# Mutating a nanobody against UPF0248 protein ENU69_11220

The target is UPF0248 protein ENU69_11220, from a Candidatus Bathyarchaeota archaeon.

Target sequence: MGRLRIRDILNEIKWSGKYRISDIEIYFISRDHRNNVEKVLFTDISELRPGSIIIRKNHEEKYIPHHRIVRIAKISGEVIWSKQST

Starting nanobody, numbered sequentially along the chain: EVQLQASGGGLVQPGGSLRLSCAASGIIVSSVSMSWYRQAPGKQREVVATITSDGSTTYQDSVEGRFTISRDMAKNTVYLQMNSLKPEDTAVYFCNALEYRGILLDYWGQGTQVTVSS

The predicted pose of the binder on its target:
């Protein structure tokens, strides 16, 4: 309904000046069928793309489509965005 | 029913060490994201360390190099080894599990008190 798309939230976090980006975490599901939940810092993002993000950490590069992102939250635990529950 | 039981807190002098344990039931610790959070009096709860299902770890900057998160899959338990403790580490420490099963579910344990004072 009034939910923002992940692209809009990610751009707001990066460009709005309203957030301390060092405090933001991105939760995503892995590719495998176990539905494992992984987490990175917003500052690990090297590129925001229209349908995905590129993560660079520990000399590794990872391509994460937006549909695998399930939560964006502050390190305090405050949820900024979460995938809609059914 | 998912239950997380944190233990191992106590009173310790600066420079000392403690090991916290989080025993889990109702989930498998290797299939979820497990985190330690802490909350000092009058402050917001904050994440300290996380171990994801693939074994990758992340730490808050203030504890990196001093704290180590690990797990024992045979005991279905997650640990936080805390070395070189400082007064600012004084807090209640909580264990958290983050599970995805078509929806995202958070589970929280009761806290264990860590007090670092001279």
């Amino acid at each position: 309904m009034g939910r923002l798309r992940i692209r809009d939230i990610l751009n707001e976090i990066k460009w709005s000046g309203k957030y301390r980006i060092s405090d933001i975490e991105i939760y995503f599901i892995s590719r495998d069928h176990r539905n494992n939940v992984e987490k990175v810092l917003f500052t690990d993002i090297s590129e925001l793309r229209p349908g995905s993000i590129i993560i660079r950490k520990n000399h590794e590069e990872k391509y994460i489509p937006h549909h695998r992102i399930v939560r964006i939250a502050k390190i305090s635990g405050e949820v900024i965005w979460s995938k809609q529950s059914t | 029913e998912v239950q997380l039981q944190a233990s191992g807190g106590g009173l310790v002098q600066p420079g000392g060490s403690l090991r916290l344990s989080c025993a889990a039931s109702g989930i498998i610790v290797s299939s979820v994201s497990m985190s330690w959070y802490r909350q000092a009096p009058g402050k917001q709860r904050e994440v300290v360390a996380t171990i994801t299902s693939d074994g990758s770890t992340t730490y808050q900057d203030s504890v990196e190099g001093r704290f180590t998160i690990s797990r024992d899959m045979a005991k279905n338990t997650v640990y936080l080894q805390m070395n070189s403790l400082k007064p600012e580490d004084t807090a209640v420490y909580f264990c958290n599990a983050l599970e995805y099963r078509g929806i995202l579910l958070d589970y929280w344990g009761q806290g264990t008190q860590v007090t670092v004072s001279s």

Every structure and every change in binding described here is computed by a model, and none is measured.

## Round 1: L98->A and L104->W

We take the starting nanobody as our working design. In its CDR3 loop, L98 rests against target Y27 and V37, and L104 against target V70 and R71. Can a variant with L98->A and L104->W out-bind it?

Prediction: No, it falls short. The model finds no dependable placement for this variant. Alanine may leave a gap, or tryptophan may crowd its neighbours, but we cannot separate the two.

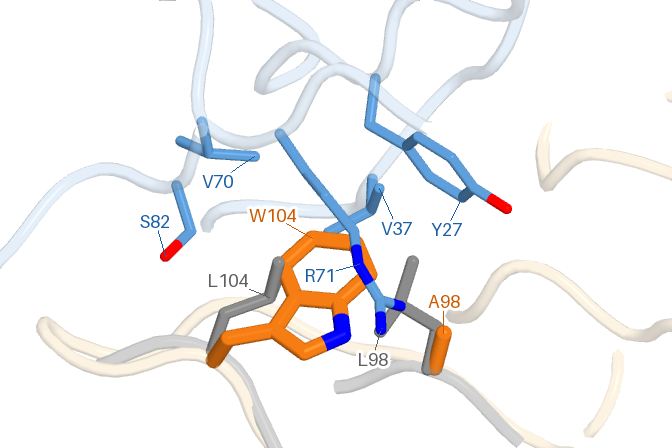
Binder mutations L98->A and L104->W near target Y27, V37, V70 and R71, with old side chains in gray, new ones in orange and target residues in blue. The close-ups each come from a single predicted structure, whose polar contacts are dashed; some don't hold up in repeat predictions, and the text doesn't count them.

## Round 2: E99->W and I103->E

Also in CDR3, binder E99 has no lasting contact with the target, while I103 touches target S85. Weaker or stronger: the binder with E99->W and I103->E?

Prediction: Weaker. The modelled complex is too uncertain to show why. Either the added bulk at 99 or the new charge at 103 could be responsible.

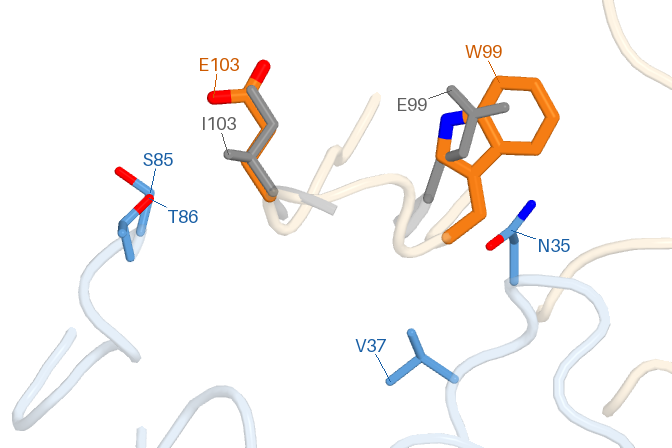
Binder mutations E99->W and I103->E with target N35, V37, S85 and T86.

## Round 3: T52->K

Binder T52, in CDR2, lies against target E38. Is T52->K bad news for binding?

Prediction: Neither good nor bad, so we keep threonine. Lysine could in principle pair with the glutamate, but the variant has no reliable pose, and we cannot claim that a salt bridge forms.

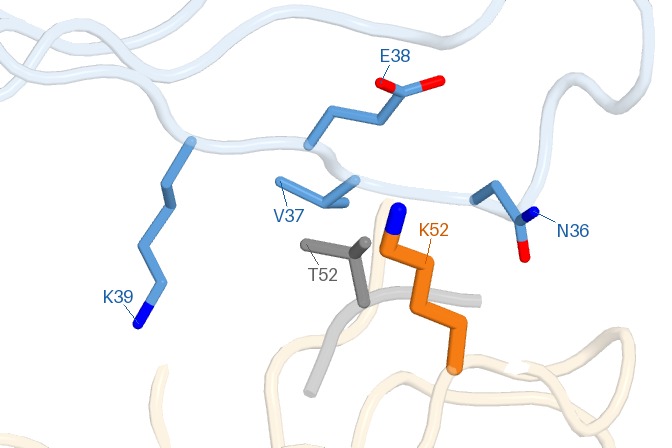
Binder mutation T52->K with target N36, V37, E38 and K39.

## Round 4: L98->F and Y100->T

Binder L98 meets target Y27 and V37, and its CDR3 neighbour Y100 lies across target I29, N35 and V70. Would a variant with L98->F and Y100->T bind better or worse than the working design?

Prediction: Worse. No trustworthy pose emerges. Threonine probably cannot cover the surface that the tyrosine ring does, though the pair gives no verdict on either mutation alone.

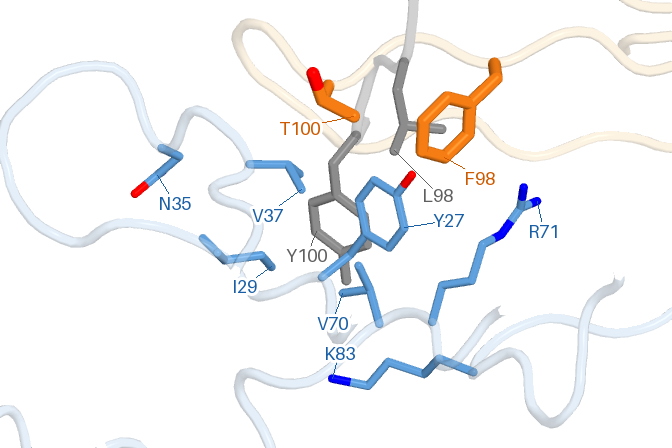
Binder mutations L98->F and Y100->T with target Y27, I29, N35, V37 and V70.

## Round 5: T52->Y

We return to binder T52 and its contact with target E38. Can the T52->Y variant out-bind the working design?

Prediction: No, it binds less well. Its placement is uncertain, so we can only infer a reason. Since long, flexible lysine ties with threonine here, the difficulty may be fitting a broad, rigid ring.

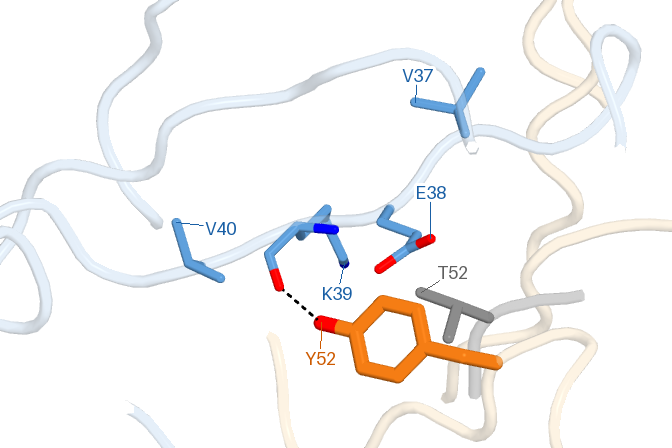
Binder mutation T52->Y with target V37, E38, K39 and V40.

## Round 6: S31->N

In CDR1, binder S31 only grazes target N36. Weaker or stronger: the binder with S31->N?

Prediction: Neither, and serine stays. The asparagine makes no persistent contact with the target, which suggests that this position contributes little with either small polar side chain.

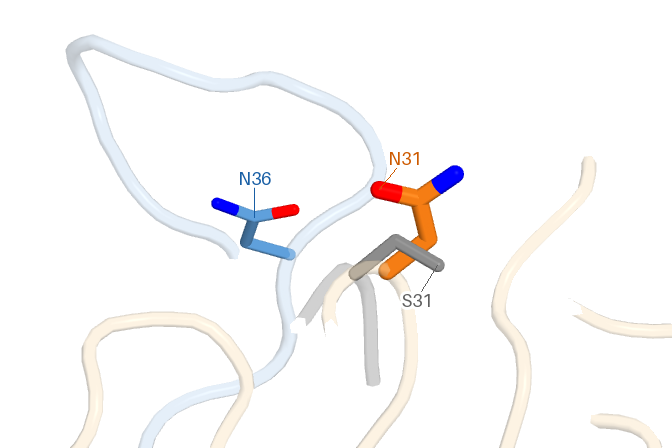
Binder mutation S31->N with target N36.

## Round 7: L98->Y

Binder L98 offers an aliphatic side chain to target Y27 and V37. May I ask whether L98->Y is bad news for binding?

Prediction: No, it is very good news. The computed gain is large, and this variant becomes the working design.

Y98 keeps both contacts and also reaches target K39. Elsewhere, binder S35 gains a hydrogen bond to target K39, and binder Y37 touches and hydrogen-bonds to target E25. Binder D54 no longer sits near the like charge of target E38. In exchange, binder T50 stops pressing against target K39, and binder L104 leaves target V70.

A plausible reading is that tyrosine suits a mixed patch, with a ring for the aromatic and aliphatic surfaces and a hydroxyl that is comfortable near lysine. The surrounding adjustments may supply part of the gain.

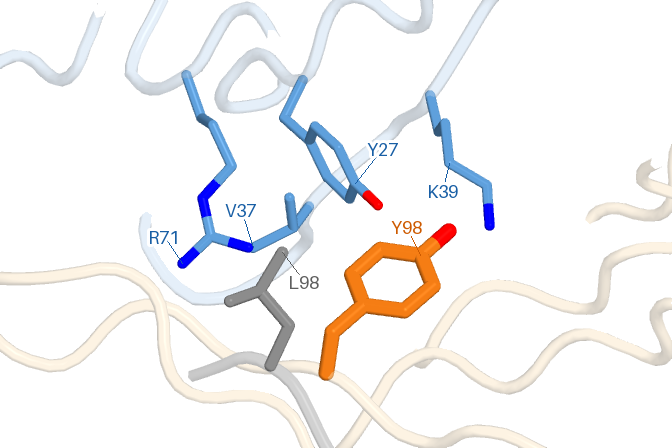
Binder mutation L98->Y with target Y27, V37, K39 and R71.

## Round 8: S53->F and I103->Y

In the working design, binder S53 in CDR2 hydrogen-bonds to target N36, partly through backbone, while binder I103 now has no stable partner. Would S53->F with I103->Y bind better or worse?

Prediction: Far worse. The model cannot settle on a pose. Phenylalanine lacks serine's hydroxyl and may be too large to sit beside target N36, although I103->Y could share the blame.

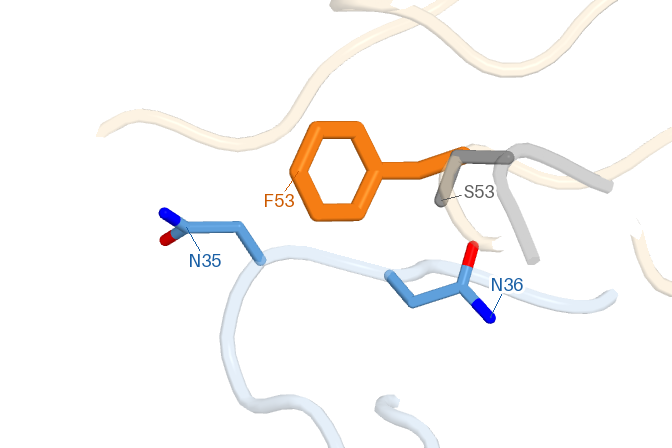
Binder mutation S53->F with target N35 and N36.

## Round 9: T57->A

Binder T57 belongs to CDR2 but has no regular contact with the target. Can the T57->A variant out-bind the working design?

Prediction: No, it ties, and we keep threonine. Alanine does not engage the target either, which probably explains the indifference.

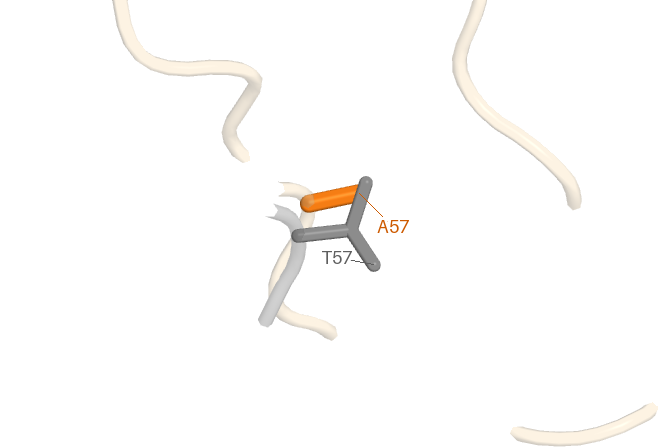
Binder mutation T57->A, with no target residue close enough to draw.

## Round 10: Y98->D

Binder Y98 sits against target Y27, V37 and K39. Weaker or stronger: the binder with Y98->D?

Prediction: Much weaker. There is no credible pose to inspect. Aspartate might seem a natural partner for the target's lysine, but it gives up the ring and would bring a charge against largely nonpolar surface, where shedding water is costly.

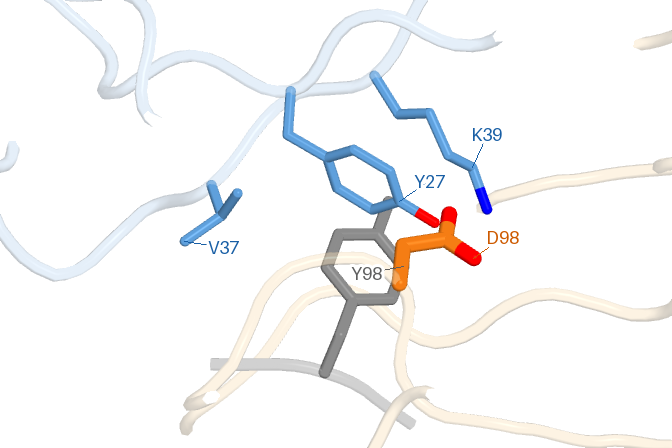
Binder mutation Y98->D, laid onto the working design's pose, with target Y27, V37 and K39.

## Round 11: D54->Y and Y59->R

In CDR2, binder D54 touches target N36 and hydrogen-bonds to it, including through backbone. Binder Y59 has no consistent contact. Are D54->Y and Y59->R together bad news for binding?

Prediction: Yes, very bad news. With the complex poorly defined, contacts cannot explain the loss. A bulky ring at 54 may disturb the loop beside target N36, but the new arginine is not tested alone.

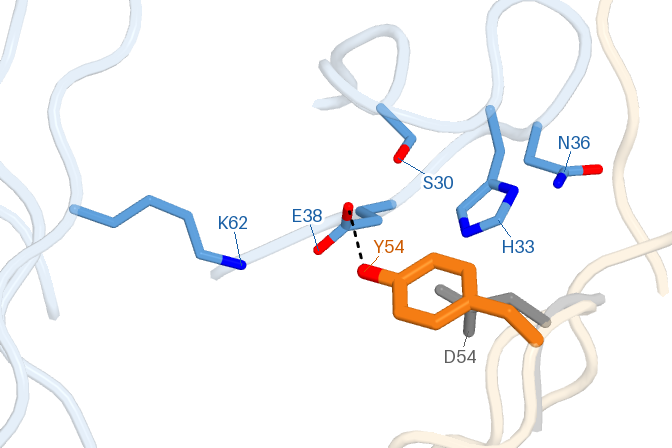
Binder mutation D54->Y with target S30, H33, N36, E38 and K62.

## Round 12: Y98->V and G102->F

Binder Y98 covers target Y27, V37 and K39, while G102, further along CDR3, just brushes target Q84. Would Y98->V with G102->F bind better or worse than the working design?

Prediction: Far worse. The variant finds no convincing position on the target. Valine is probably too short to replace tyrosine, and losing glycine may also restrict the shape of the loop.

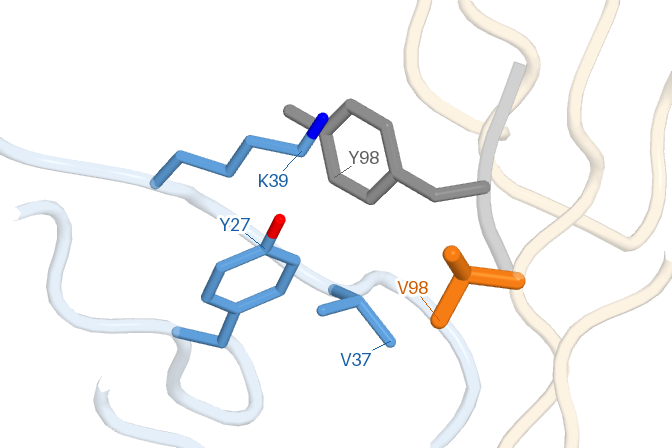
Binder mutation Y98->V with target Y27, V37 and K39.

## Round 13: Y98->N

Stay with binder Y98 and its target partners Y27, V37 and K39. Can the Y98->N variant out-bind the working design?

Prediction: No, it falls short. Asparagine still touches target Y27 and V37, and both it and binder N96 hydrogen-bond to target K39. However, binder S33 loses a hydrogen bond to the backbone of target V37, and binder Q44 loses its bond to target D23. Binder S53 trades its backbone hydrogen bond with target N36 for packing, and binder D54 again approaches the like charge of target E38.

The new hydrogen bonds apparently do not repay the missing ring and these wider changes.

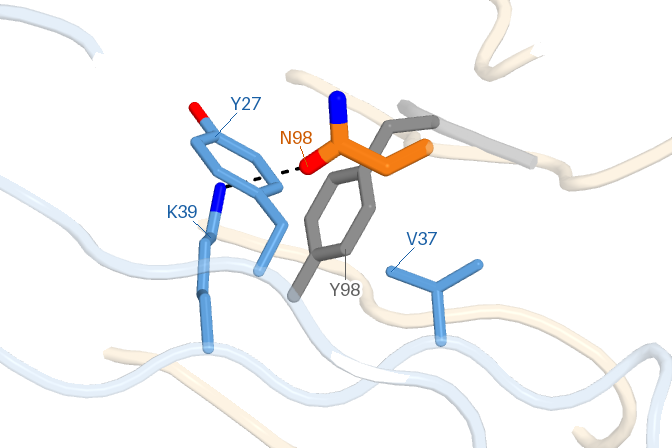
Binder mutation Y98->N with target Y27, V37 and K39.

## Round 14: D106->E

Binder D106, in CDR3, forms a salt bridge with target R71. Weaker or stronger: the binder with D106->E?

Prediction: Weaker. Glutamate keeps the salt bridge, so the contacts do not account for the difference. Perhaps the longer side chain reaches the arginine with poorer geometry or gives up more freedom in doing so.

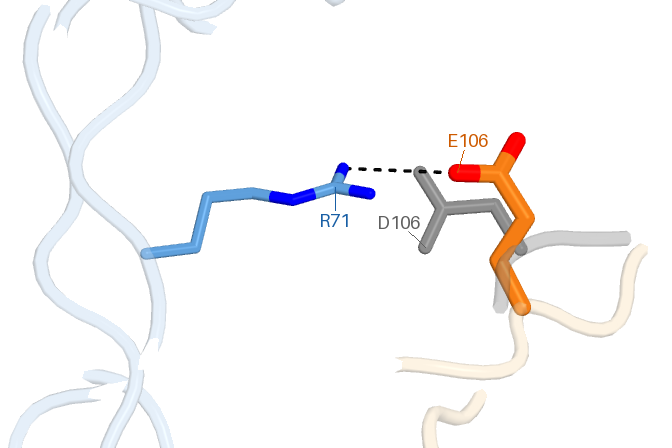
Binder mutation D106->E with target R71.

## Round 15: T58->S

Binder T58, in CDR2, makes no sustained contact with the target. Is T58->S bad news for binding?

Prediction: Neither good nor bad, and the working design stands. Serine lightly brushes target K57, and binder Q44 loses its hydrogen bond to target D23. These changes seem to have little net effect.

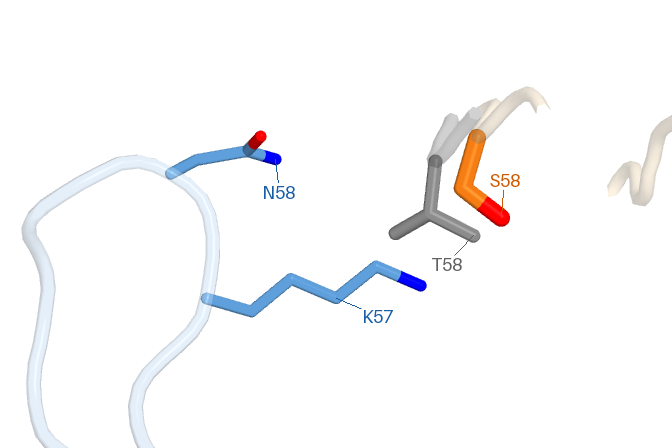
Binder mutation T58->S with target K57 and N58.

## Round 16: S33->M and D54->S

Binder S33, in CDR1, hydrogen-bonds to the backbone of target V37. Binder D54 touches and hydrogen-bonds to target N36. Would S33->M with D54->S bind better or worse than the working design?

Prediction: Far better, and both mutations are carried forward. M33 lies along target Y27, V37, E38 and K39, while S54 has no lasting contact. In the binder's framework, Y37 and Q44 now touch target S76, and R45 hydrogen-bonds to that residue's backbone. Binder Y37 lets go of target E25, and binder S35 loses its hydrogen bond to target K39.

Flexible methionine may fill space on the patch that binder Y98 also uses, and serine removes a negative charge from the neighbourhood of target E38. Neither mutation is tested alone, so the credit belongs to the pair.

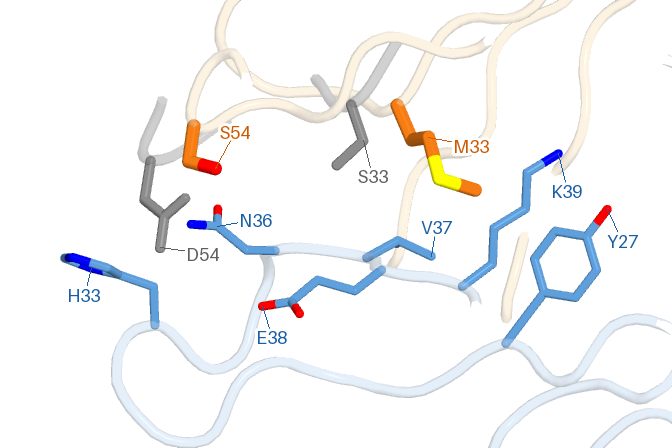
Binder mutations S33->M and D54->S with target Y27, N36, V37, E38 and K39.

## What does this target want from a binder?

The best design overall carries S33->M, D54->S and L98->Y. It is predicted to bind far better than the starting nanobody, and its interface is modelled with confidence.

Final sequence: EVQLQASGGGLVQPGGSLRLSCAASGIIVSSVMMSWYRQAPGKQREVVATITSSGSTTYQDSVEGRFTISRDMAKNTVYLQMNSLKPEDTAVYFCNAYEYRGILLDYWGQGTQVTVSS

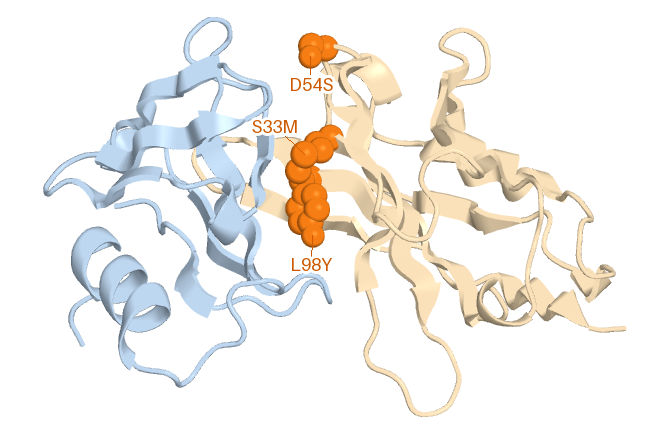
The whole final complex, with the target in pale blue, the binder in pale orange and the side chains that differ from the start as orange spheres.

The predictions favor substantial, uncharged side chains over the target's strand residues Y27, V37 and K39. Tyrosine at binder position 98 has the clearest support, outperforming leucine, asparagine and aspartate in single mutations. In the final model it touches and hydrogen-bonds to target Y27. Methionine at 33 shares this patch and is favored in combination with a small, neutral serine at 54.

Around that centre, the modelled interface relies on binder Y100 against target I29, N35 and V70, binder L104 against target Y27, V37, V70 and R71, and binder I103 against target Q84 and S85. These aromatic and aliphatic residues look worth keeping, though each is changed only as part of a pair. For the salt bridge to target R71, the predictions prefer aspartate to glutamate at binder position 106.

The small hydroxyl-bearing binder residues T50 and S53 hydrogen-bond to target K39 and N36, respectively. The framework takes part too, with binder Y37, Q44, R45 and V47 meeting the target loop at I75 and S76. Modest substitutions at binder positions 31, 57 and 58 make little computed difference.

What should we avoid? The predictions disfavor shrinking binder position 98 or making it acidic, and they disfavor tyrosine at 52. Paired mutations also warn, less directly, against aromatic rings at 53 and 54. Placing an opposite charge near target E38 or K39 brings no predicted gain in the variants tried. The favored binder covers the patch around target Y27 closely and keeps its own positions 52 to 54 small and polar.